# Editing a nanobody against a tetratricopeptide repeat protein

The target is a tetratricopeptide repeat protein from an unclassified member of the Leptolyngbyaceae, or possibly one domain of it.

Target sequence: MGRNYEQLGDLDQARTAYATAQAAGLPEAYSNLARLHILAKQPEQAILLLQAGLKLEQSDTVRYSMLKNLGWAYLSQANYPEAASHLKAAIQLNSEEASAYCLMAQLLESQGSTDVLANWESCRRYASRMHPDQRQWLQEAEQYLATVHAKAQSDVQSVQLENQSDYSPIRSSSDGGVQPSIQPPVSGLQHLATDGGE

Starting nanobody, numbered sequentially rather than by an antibody scheme: QVQLQESGGGLVQPGGSLRLSCTASESLSNFFAVGWYRQISGKERELVARIFRVQGRTDYSDSVKGRFTITRDNTKNTVYLQMNSLKRGDTAVYYCNAAMFTIDSTEQIWGQGTQVTVSS

Backbone model:
Amino acid sequence: MGRNYEQLGDLDQARTAYATAQAAGLPEAYSNLARLHILAKQPEQAILLLQAGLKLEQSDTVRYSMLKNLGWAYLSQANYPEAASHLKAAIQLNSEEASAYCLMAQLLESQGSTDVLANWESCRRYASRMHPDQRQWLQEAEQYLATVHAKAQSDVQSVQLENQSDYSPIRSSSDGGVQPSIQPPVSGLQHLATDGGE
Amino acid sequence: QVQLQESGGGLVQPGGSLRLSCTASESLSNFFAVGWYRQISGKERELVARIFRVQGRTDYSDSVKGRFTITRDNTKNTVYLQMNSLKRGDTAVYYCNAAMFTIDSTEQIWGQGTQVTVSS
């Protein structure tokens, strides 16, 4: 219930409530307090809490939250190897929860990796607009997917227009039109060895 | 096809300032990164600064950190490079670059380049 304190200048009270619960050994409080540190741009403090919290007995739900937040804190430091390691561990623990996929996609975008597509797709599939963090990440996933699909459609249109450059429909009556003769694009990029090099 | 139009280059004395602009022909949100590279005569093109779509994170080369600032204005589809405390070693052709994902690859789009000359 520290989340209720997060509104309207209650952040210090929320932090105090989570810190009290963390001192009492409640595993979920470690993750909740760490999240507040991440949002406050204090990833070092979040990492310390999460490393300690992961040593406690906890449910898979709480462990997922800690691993996801640990990856998020390392991502905030641009420590991509550590971030990826913990986010992958979270995904292995629960492959139908959005947050780790969303954060992995952000990581992969920063590296220009095309593996980002699968992670944004999983982020969009599992994210909830009602979740305060996931709402923004869902919007980012939807924007990415729209951009990639629009680019793919534009590339197909450009190839089709190039193949149609000499097309001239001869005529049509109301029901006798002949469709343009369009060769399908040659599919498959082939890695050809140069036969001229030998 | 996406086009990038640069402006703002020119001749400036050491210690002076310039602001480069790069306007994209479509929304900046379509690119995962937009930034500036430069080619110093006789050297390979190198990153100067870039800004990422997600969270607005920025990268600067060490040689310009603290002197150059990259910003964006999404309403104008424009990225700016504010260059302060210019040195003769900053003389180069500056290229705007935008990076986008395709389904299975990435694509980079380059501007035509704008000359910055730092000379007394």
């Amino acid at each position: 219930m520290g989340r209720n304190y997060e509104q309207l200048g209650d952040l210090d009270q929320a932090r105090t409530a989570y810190a009290t619960a963390q001192a009492a050994g409640l595993p979920e409080a470690y993750s909740n307090l760490a999240r507040l540190h991440i949002l406050a741009k204090q990833p070092e403090q979040a990492i310390l809490l999460l490393q300690a919290g992961l040593k406690l007995e906890q449910s898979d739900t709480v462990r997922y939250s800690m691993l996801k937040n640990l990856g998020w804190a390392y991502l905030s430091q641009a420590n991509y190897p550590e971030a990826a390691s913990h986010l992958k561990a979270a995904i292995q623990l629960n492959s139908e929860e959005a947050s780790a996929y969303c954060l992995m996609a952000q990581l992969l975008e920063s590296q220009g990796s095309t593996d980002v597509l699968a992670n944004w797709e999983s982020c969009r599939r599992y994210a909830s607009r009602m979740h305060p963090d996931q709402r923004q990440w869902l919007q980012e996933a939807e924007q990415y997917l729209a951009t990639v699909h629009a680019k793919a459609q534009s590339d197909v249109q450009s190839v089709q227009l190039e193949n149609q450059s000499d097309y001239s429909p001869i005529r049509s009556s109301s029901d006798g039109g002949v469709q343009p003769s369009i060769q399908p694009p040659v599919s498959g990029l082939q890695h050809l060895a140069t036969d001229g090099g030998e | 096809q996406v086009q990038l139009q640069e402006s703002g280059g020119g001749l400036v004395q050491p210690g002076g300032s310039l602001r480069l602009s790069c306007t994209a022909s479509e929304s900046l949100s379509n690119f995962f990164a937009v930034g500036w590279y430069r080619q110093i005569s006789g050297k390979e093109r190198e990153l100067v600064a870039r800004i990422f779509r997600v969270q607005g994170r920025t990268d600067y080369s060490d040689s310009v950190k603290g002197r150059f600032t990259i910003t964006r204005d999404n309403t104008k589809n424009t990225v700016y490079l504010q260059m302060n405390s210019l040195k003769r070693g900053d003389t180069a052709v500056y290229y705007c670059n935008a990076a986008m994902f395709t389904i299975d690859s990435t694509e980079q789009i380059w501007g035509q380049g704008t000359q910055v000359t730092v000379s007394s």

Every structure and binding outcome described here was predicted by computation, not measured.

## Round 1: I103Y

The edit I103Y, in the binder's CDR3, left predicted binding about the same. The isoleucine had rested against the target's helical residues V148 and A152, whereas tyrosine only grazed them. The binder moved, and its R57 lost a hydrogen bond to target Y80. The larger ring apparently brought no better fit to this nonpolar patch, and the starting design was retained.

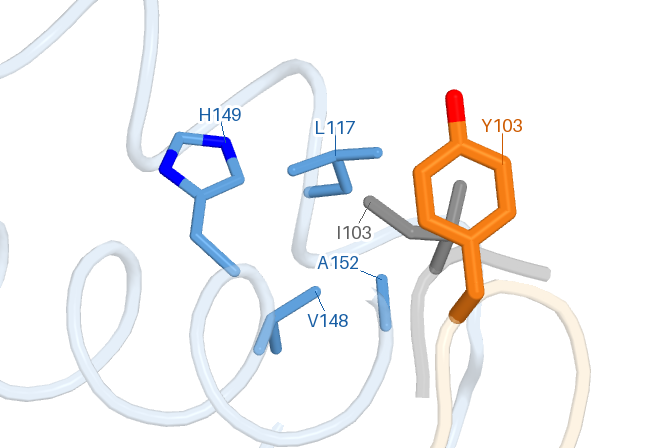
I103Y near target L117, V148, H149 and A152, with the old side chain in gray, the new one in orange and target residues in blue. Each close-up shows one of several predicted models, with close polar atoms joined by dashes; the text follows the consensus of the predictions, so the two can differ.

## Round 2: S29L

For S29L, in CDR1, the predicted effect was positive. Serine had both touched and hydrogen-bonded to target Q143, and leucine kept the contact without the bond. As the binder resettled, its V54 reached target E109 and its Q55 reached target L75. Meanwhile, binder R53 and R57 lost hydrogen bonds to target Q143 and S110, respectively, and binder I103 left target A152.

Leucine can cover the carbon portion of a glutamine side chain, which may have outweighed the lost polar contacts, although the rearrangement makes the cause uncertain. This became the best design so far.

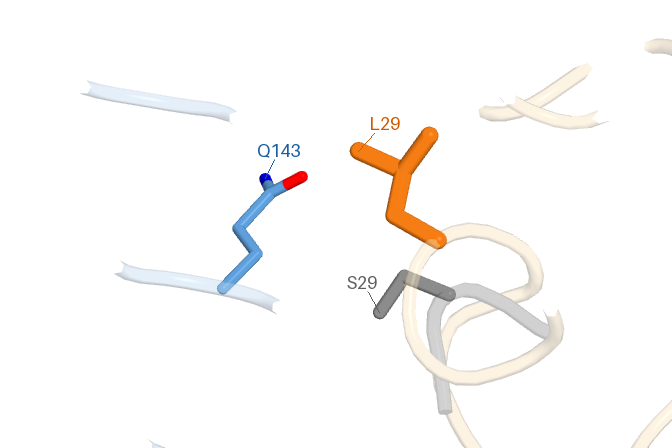
S29L beside target Q143.

## Round 3: S105E

The CDR3 edit S105E was disfavored by the calculation. Serine had lightly brushed target T114, while glutamate found no lasting partner. The binder also repositioned, separating its F52 from target S110 and its F101 from target S113. A longer, charged side chain may have disturbed the loop while offering nothing in return. Serine stayed.

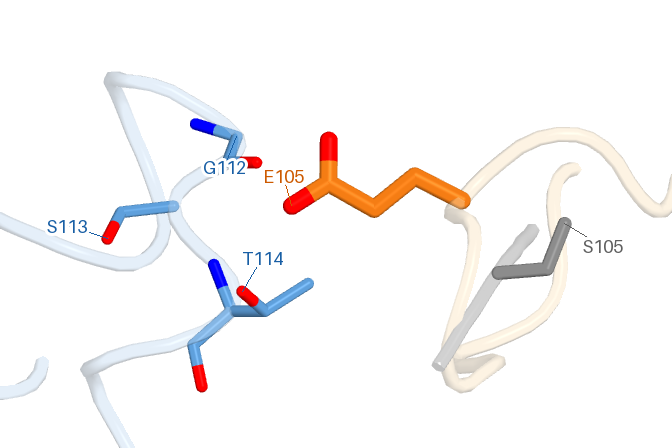
S105E near target G112, S113 and T114, with the old binder laid onto the new pose.

## Round 4: F32Q

F32Q, in CDR1, was predicted to impair binding severely. Phenylalanine had lain against target E109 and G112, where a helix gives way to a loop. The variant could not be placed reliably, so its contacts are unknown. Glycine leaves the backbone exposed, and a flat ring plausibly covers such a surface better than a flexible, polar glutamine. The edit was dropped.

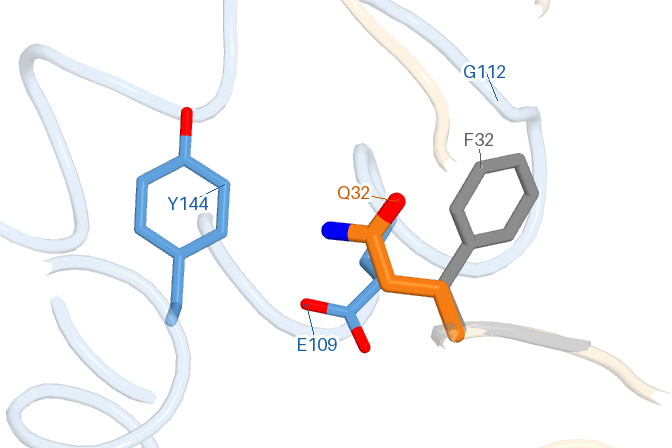
F32Q near target E109, G112 and Y144, with the variant laid onto the earlier design's pose.

## Round 5: Q55Y

With Q55Y, in CDR2, the predicted effect was strongly negative. Glutamine had touched target L75 and formed a hydrogen bond with target Q106. No dependable binding arrangement emerged for tyrosine. Its rigid ring may have been hard to accommodate, but the contacts cannot establish that. Glutamine was kept.

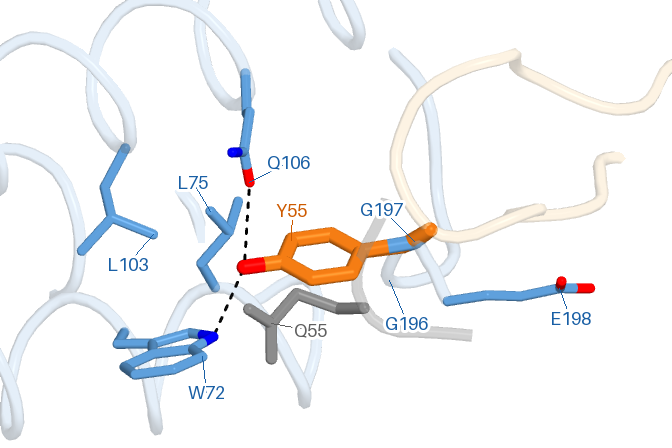
Q55Y near target W72, L75, L103 and Q106.

## Round 6: V54L

The neighboring CDR2 edit V54L was predicted to improve binding. In the best design so far, valine touched target Q106 and E109. Leucine kept both and extended to target W120 and E140, which valine had reached in the starting design. Its extra length probably let it span this site, meeting the tryptophan ring and the carbon stems of the polar residues together.

The accompanying movement cost binder F101 its contact with target S113, and binder Q55 its interactions with target L75 and Q106. That Q55 hydrogen bond was therefore dispensable here, suggesting that its loss alone did not explain round 5. V54L was carried forward alongside S29L.

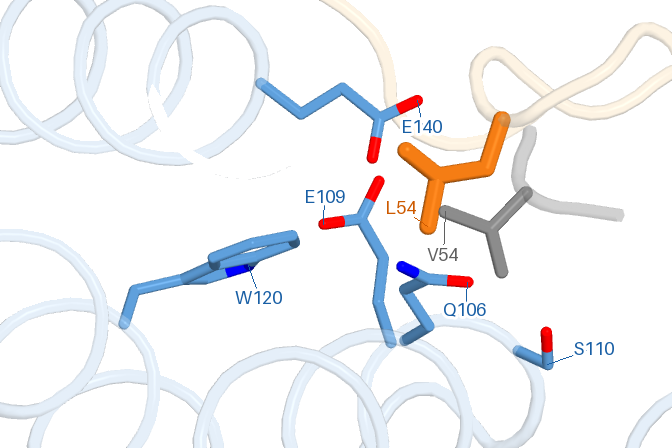
V54L among target Q106, E109, S110, W120 and E140.

## Round 7: R53K

R53K, also in CDR2, was heavily disfavored by the calculation. Arginine had formed a salt bridge with target E109 and a hydrogen bond to the backbone of target E140. With lysine, the placement of the binder became uncertain.

Both side chains are positive, so charge alone seems insufficient. Arginine's broad guanidinium group can donate hydrogen bonds to separated partners, an arrangement that the shorter lysine may be unable to reproduce. Arginine remained.

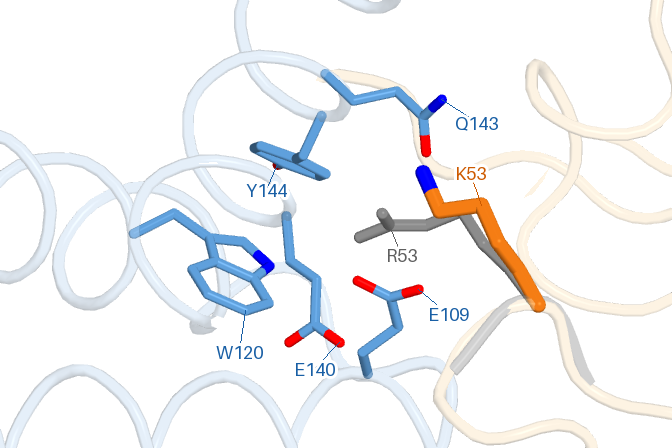
R53K near target E109, W120, E140, Q143 and Y144, with the variant laid onto the earlier design's pose.

## Round 8: S105I

S105I, in CDR3, had a large negative predicted effect. Serine had made only glancing contact with target T114, and the isoleucine variant yielded no trustworthy complex. So slight a contact does not explain the loss. Since both a charged and a nonpolar replacement fared poorly, serine's small size or its influence on loop shape may be what mattered. The edit was discarded.

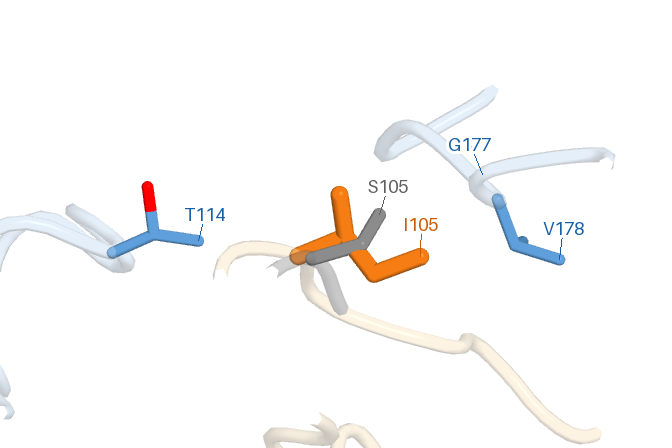
S105I near target T114, G177 and V178, with the variant laid onto the earlier design's pose.

## Round 9: I103L

The CDR3 edit I103L was favored by the calculation. By this stage, isoleucine lay against target L117 and V148. Leucine preserved those contacts and added target A152 as the binder adjusted its position.

The two residues are isomers, but leucine branches farther from the backbone. That shape probably suited the nonpolar patch better, whereas the extra bulk of tyrosine had brought no gain in the starting design. I103L joined S29L and V54L in the best design so far.

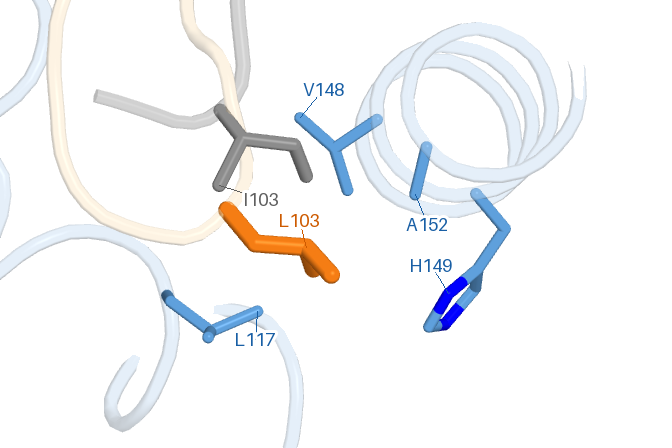
I103L against target L117, V148, H149 and A152.

## Round 10: R57Y

R57Y, in CDR2, was predicted to impair binding. Arginine, having lost its original hydrogen bonds, now only skimmed target Y80 and S110. Tyrosine retained just a faint contact with S110, and the binder moved. These marginal contacts do little to explain the decline, though arginine's charge or flexibility may have helped. The edit was not kept.

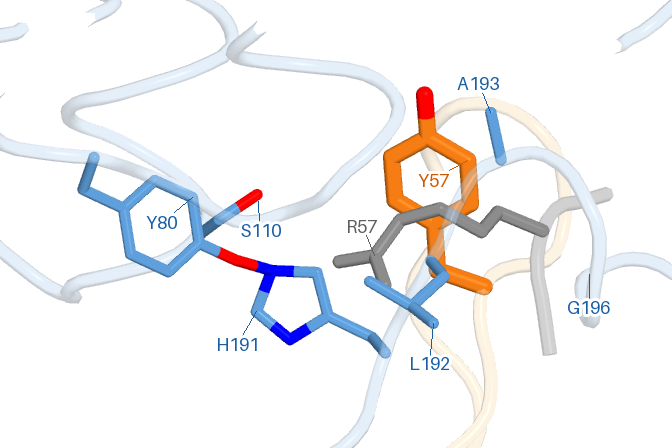
R57Y near target Y80, S110, H191 and L192.

## Round 11: Q108D

Q108D, in CDR3, had an essentially neutral predicted effect. Glutamine had leaned on target L189, while the shorter aspartate made no persistent contact in the altered arrangement. The L189 contact therefore seemed to contribute little. With no gain from the edit, glutamine stayed.

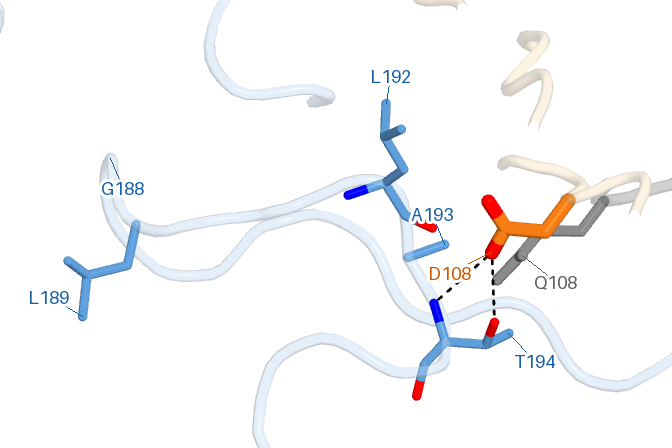
Q108D near target G188, L189 and L192.

## Round 12: F101H

For F101H, in CDR3, the predicted effect was sharply negative. Phenylalanine had nestled among target E109, G112, V116 and Y144. Histidine kept V116 and Y144 but lost E109 and G112. It formed hydrogen bonds to the target's S113 backbone and, through both its side chain and backbone, to Y144. Elsewhere in the repositioned binder, R53 gained contact with target Y144 and L103 lost target L117.

The new hydrogen bonds evidently did not compensate. Burying a polar group means stripping away its water, so the larger, nonpolar phenyl ring probably suited this site better. Phenylalanine was retained.

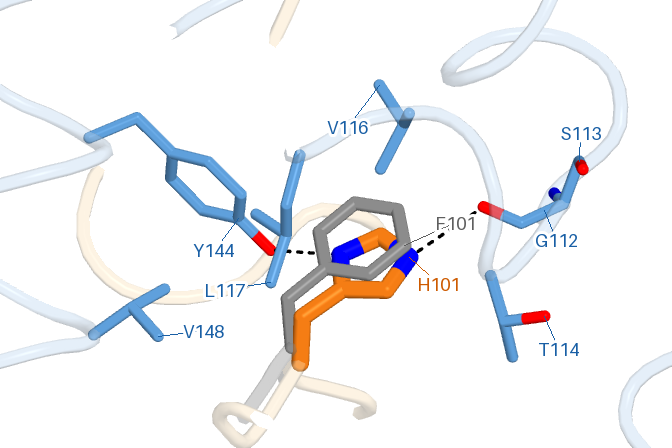
F101H among target G112, S113, V116 and Y144.

## Round 13: L103V

L103V, in CDR3, was predicted to impair binding substantially. Leucine had spanned target L117, V148 and A152, but valine touched only V148, and the binder's placement changed. Valine was probably too short to bridge the patch. Taken with isoleucine and tyrosine, this suggested that reach and shape mattered as well as nonpolar character. Leucine stayed.

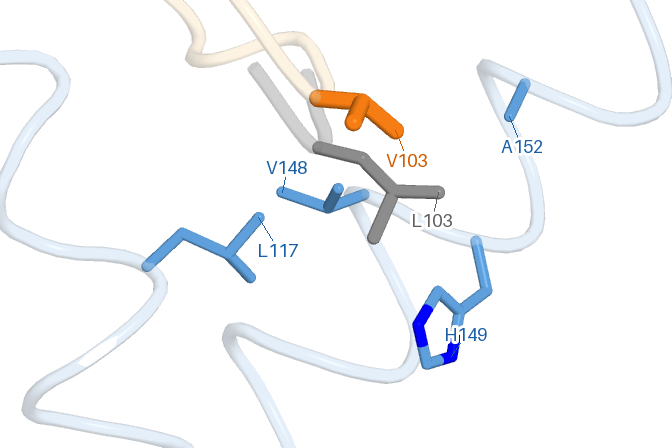
L103V near target L117, V148, H149 and A152.

## Round 14: T106R

The CDR3 edit T106R was strongly disfavored by the calculation. Threonine had sat at the fringe of target G112 and T114, and arginine found no stable partner. As the binder moved, its F32 and F101 both lost target G112, and F101 also lost target V116 while gaining target T147. The damage may thus have been indirect, with a long side chain unseating the aromatic residues. Threonine was kept.

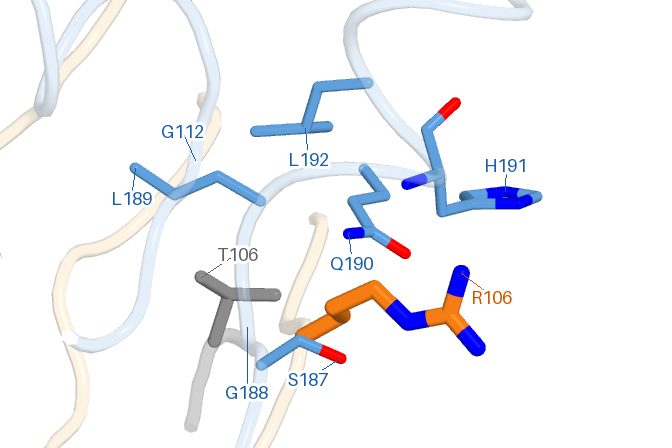
T106R near target G112, G188, L189 and H191.

## Round 15: T106Y

T106Y, at the same CDR3 position, had a markedly negative predicted effect. Threonine's contacts with target G112 and T114 had been slight, and the tyrosine variant could not be positioned with confidence. Because tyrosine is uncharged, added bulk or the loss of threonine's influence on the loop would explain both replacements better than charge would. The edit was set aside.

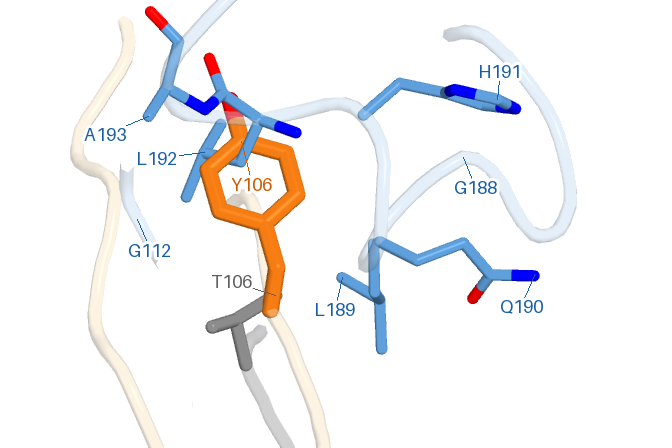
T106Y near target G112, G188, L189 and H191, with the variant laid onto the earlier design's pose.

## The best design and what the target favors

The best design overall came from round 9 and carried S29L, V54L and I103L. It had a confidently modelled interface and was predicted to bind far better than the starting nanobody.

Final sequence: QVQLQESGGGLVQPGGSLRLSCTASESLLNFFAVGWYRQISGKERELVARIFRLQGRTDYSDSVKGRFTITRDNTKNTVYLQMNSLKRGDTAVYYCNAAMFTLDSTEQIWGQGTQVTVSS

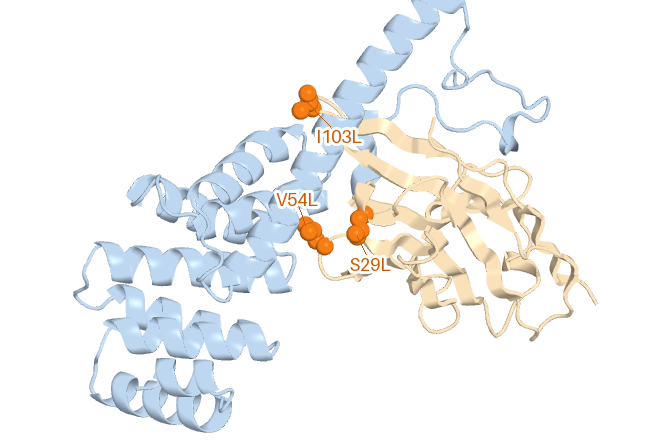
The whole final complex, with the target in pale blue, the binder in pale orange and the side chains that differ from the start as orange spheres.

The predictions favor an interface built around target E109, G112 and the nearby helical surfaces. Binder F32 and F101 cover this region with nonpolar rings, F101 also reaching target V116 and Y144. Binder R53 links target E109 to the E140 backbone, where arginine is strongly preferred over lysine.

Around this center, the calculations favor leucine at binder position 54 to reach target W120 and its neighbors, at 103 to span target L117, V148 and A152, and at 29 against target Q143. Binder N30 hydrogen-bonds to target T147, and binder M100, T102 and E107 meet target K151. E107 forms a salt bridge there but also lies near the like charge of target D155. Those positions were not edited, so their importance is untested.

The predictions argue against polar replacements for the phenylalanines, shortening binder residue 103, and tyrosine at binder positions 55 or 57. They also favor leaving binder S105 and T106 small: although these residues hardly met the target, every larger replacement tried was predicted to impair binding.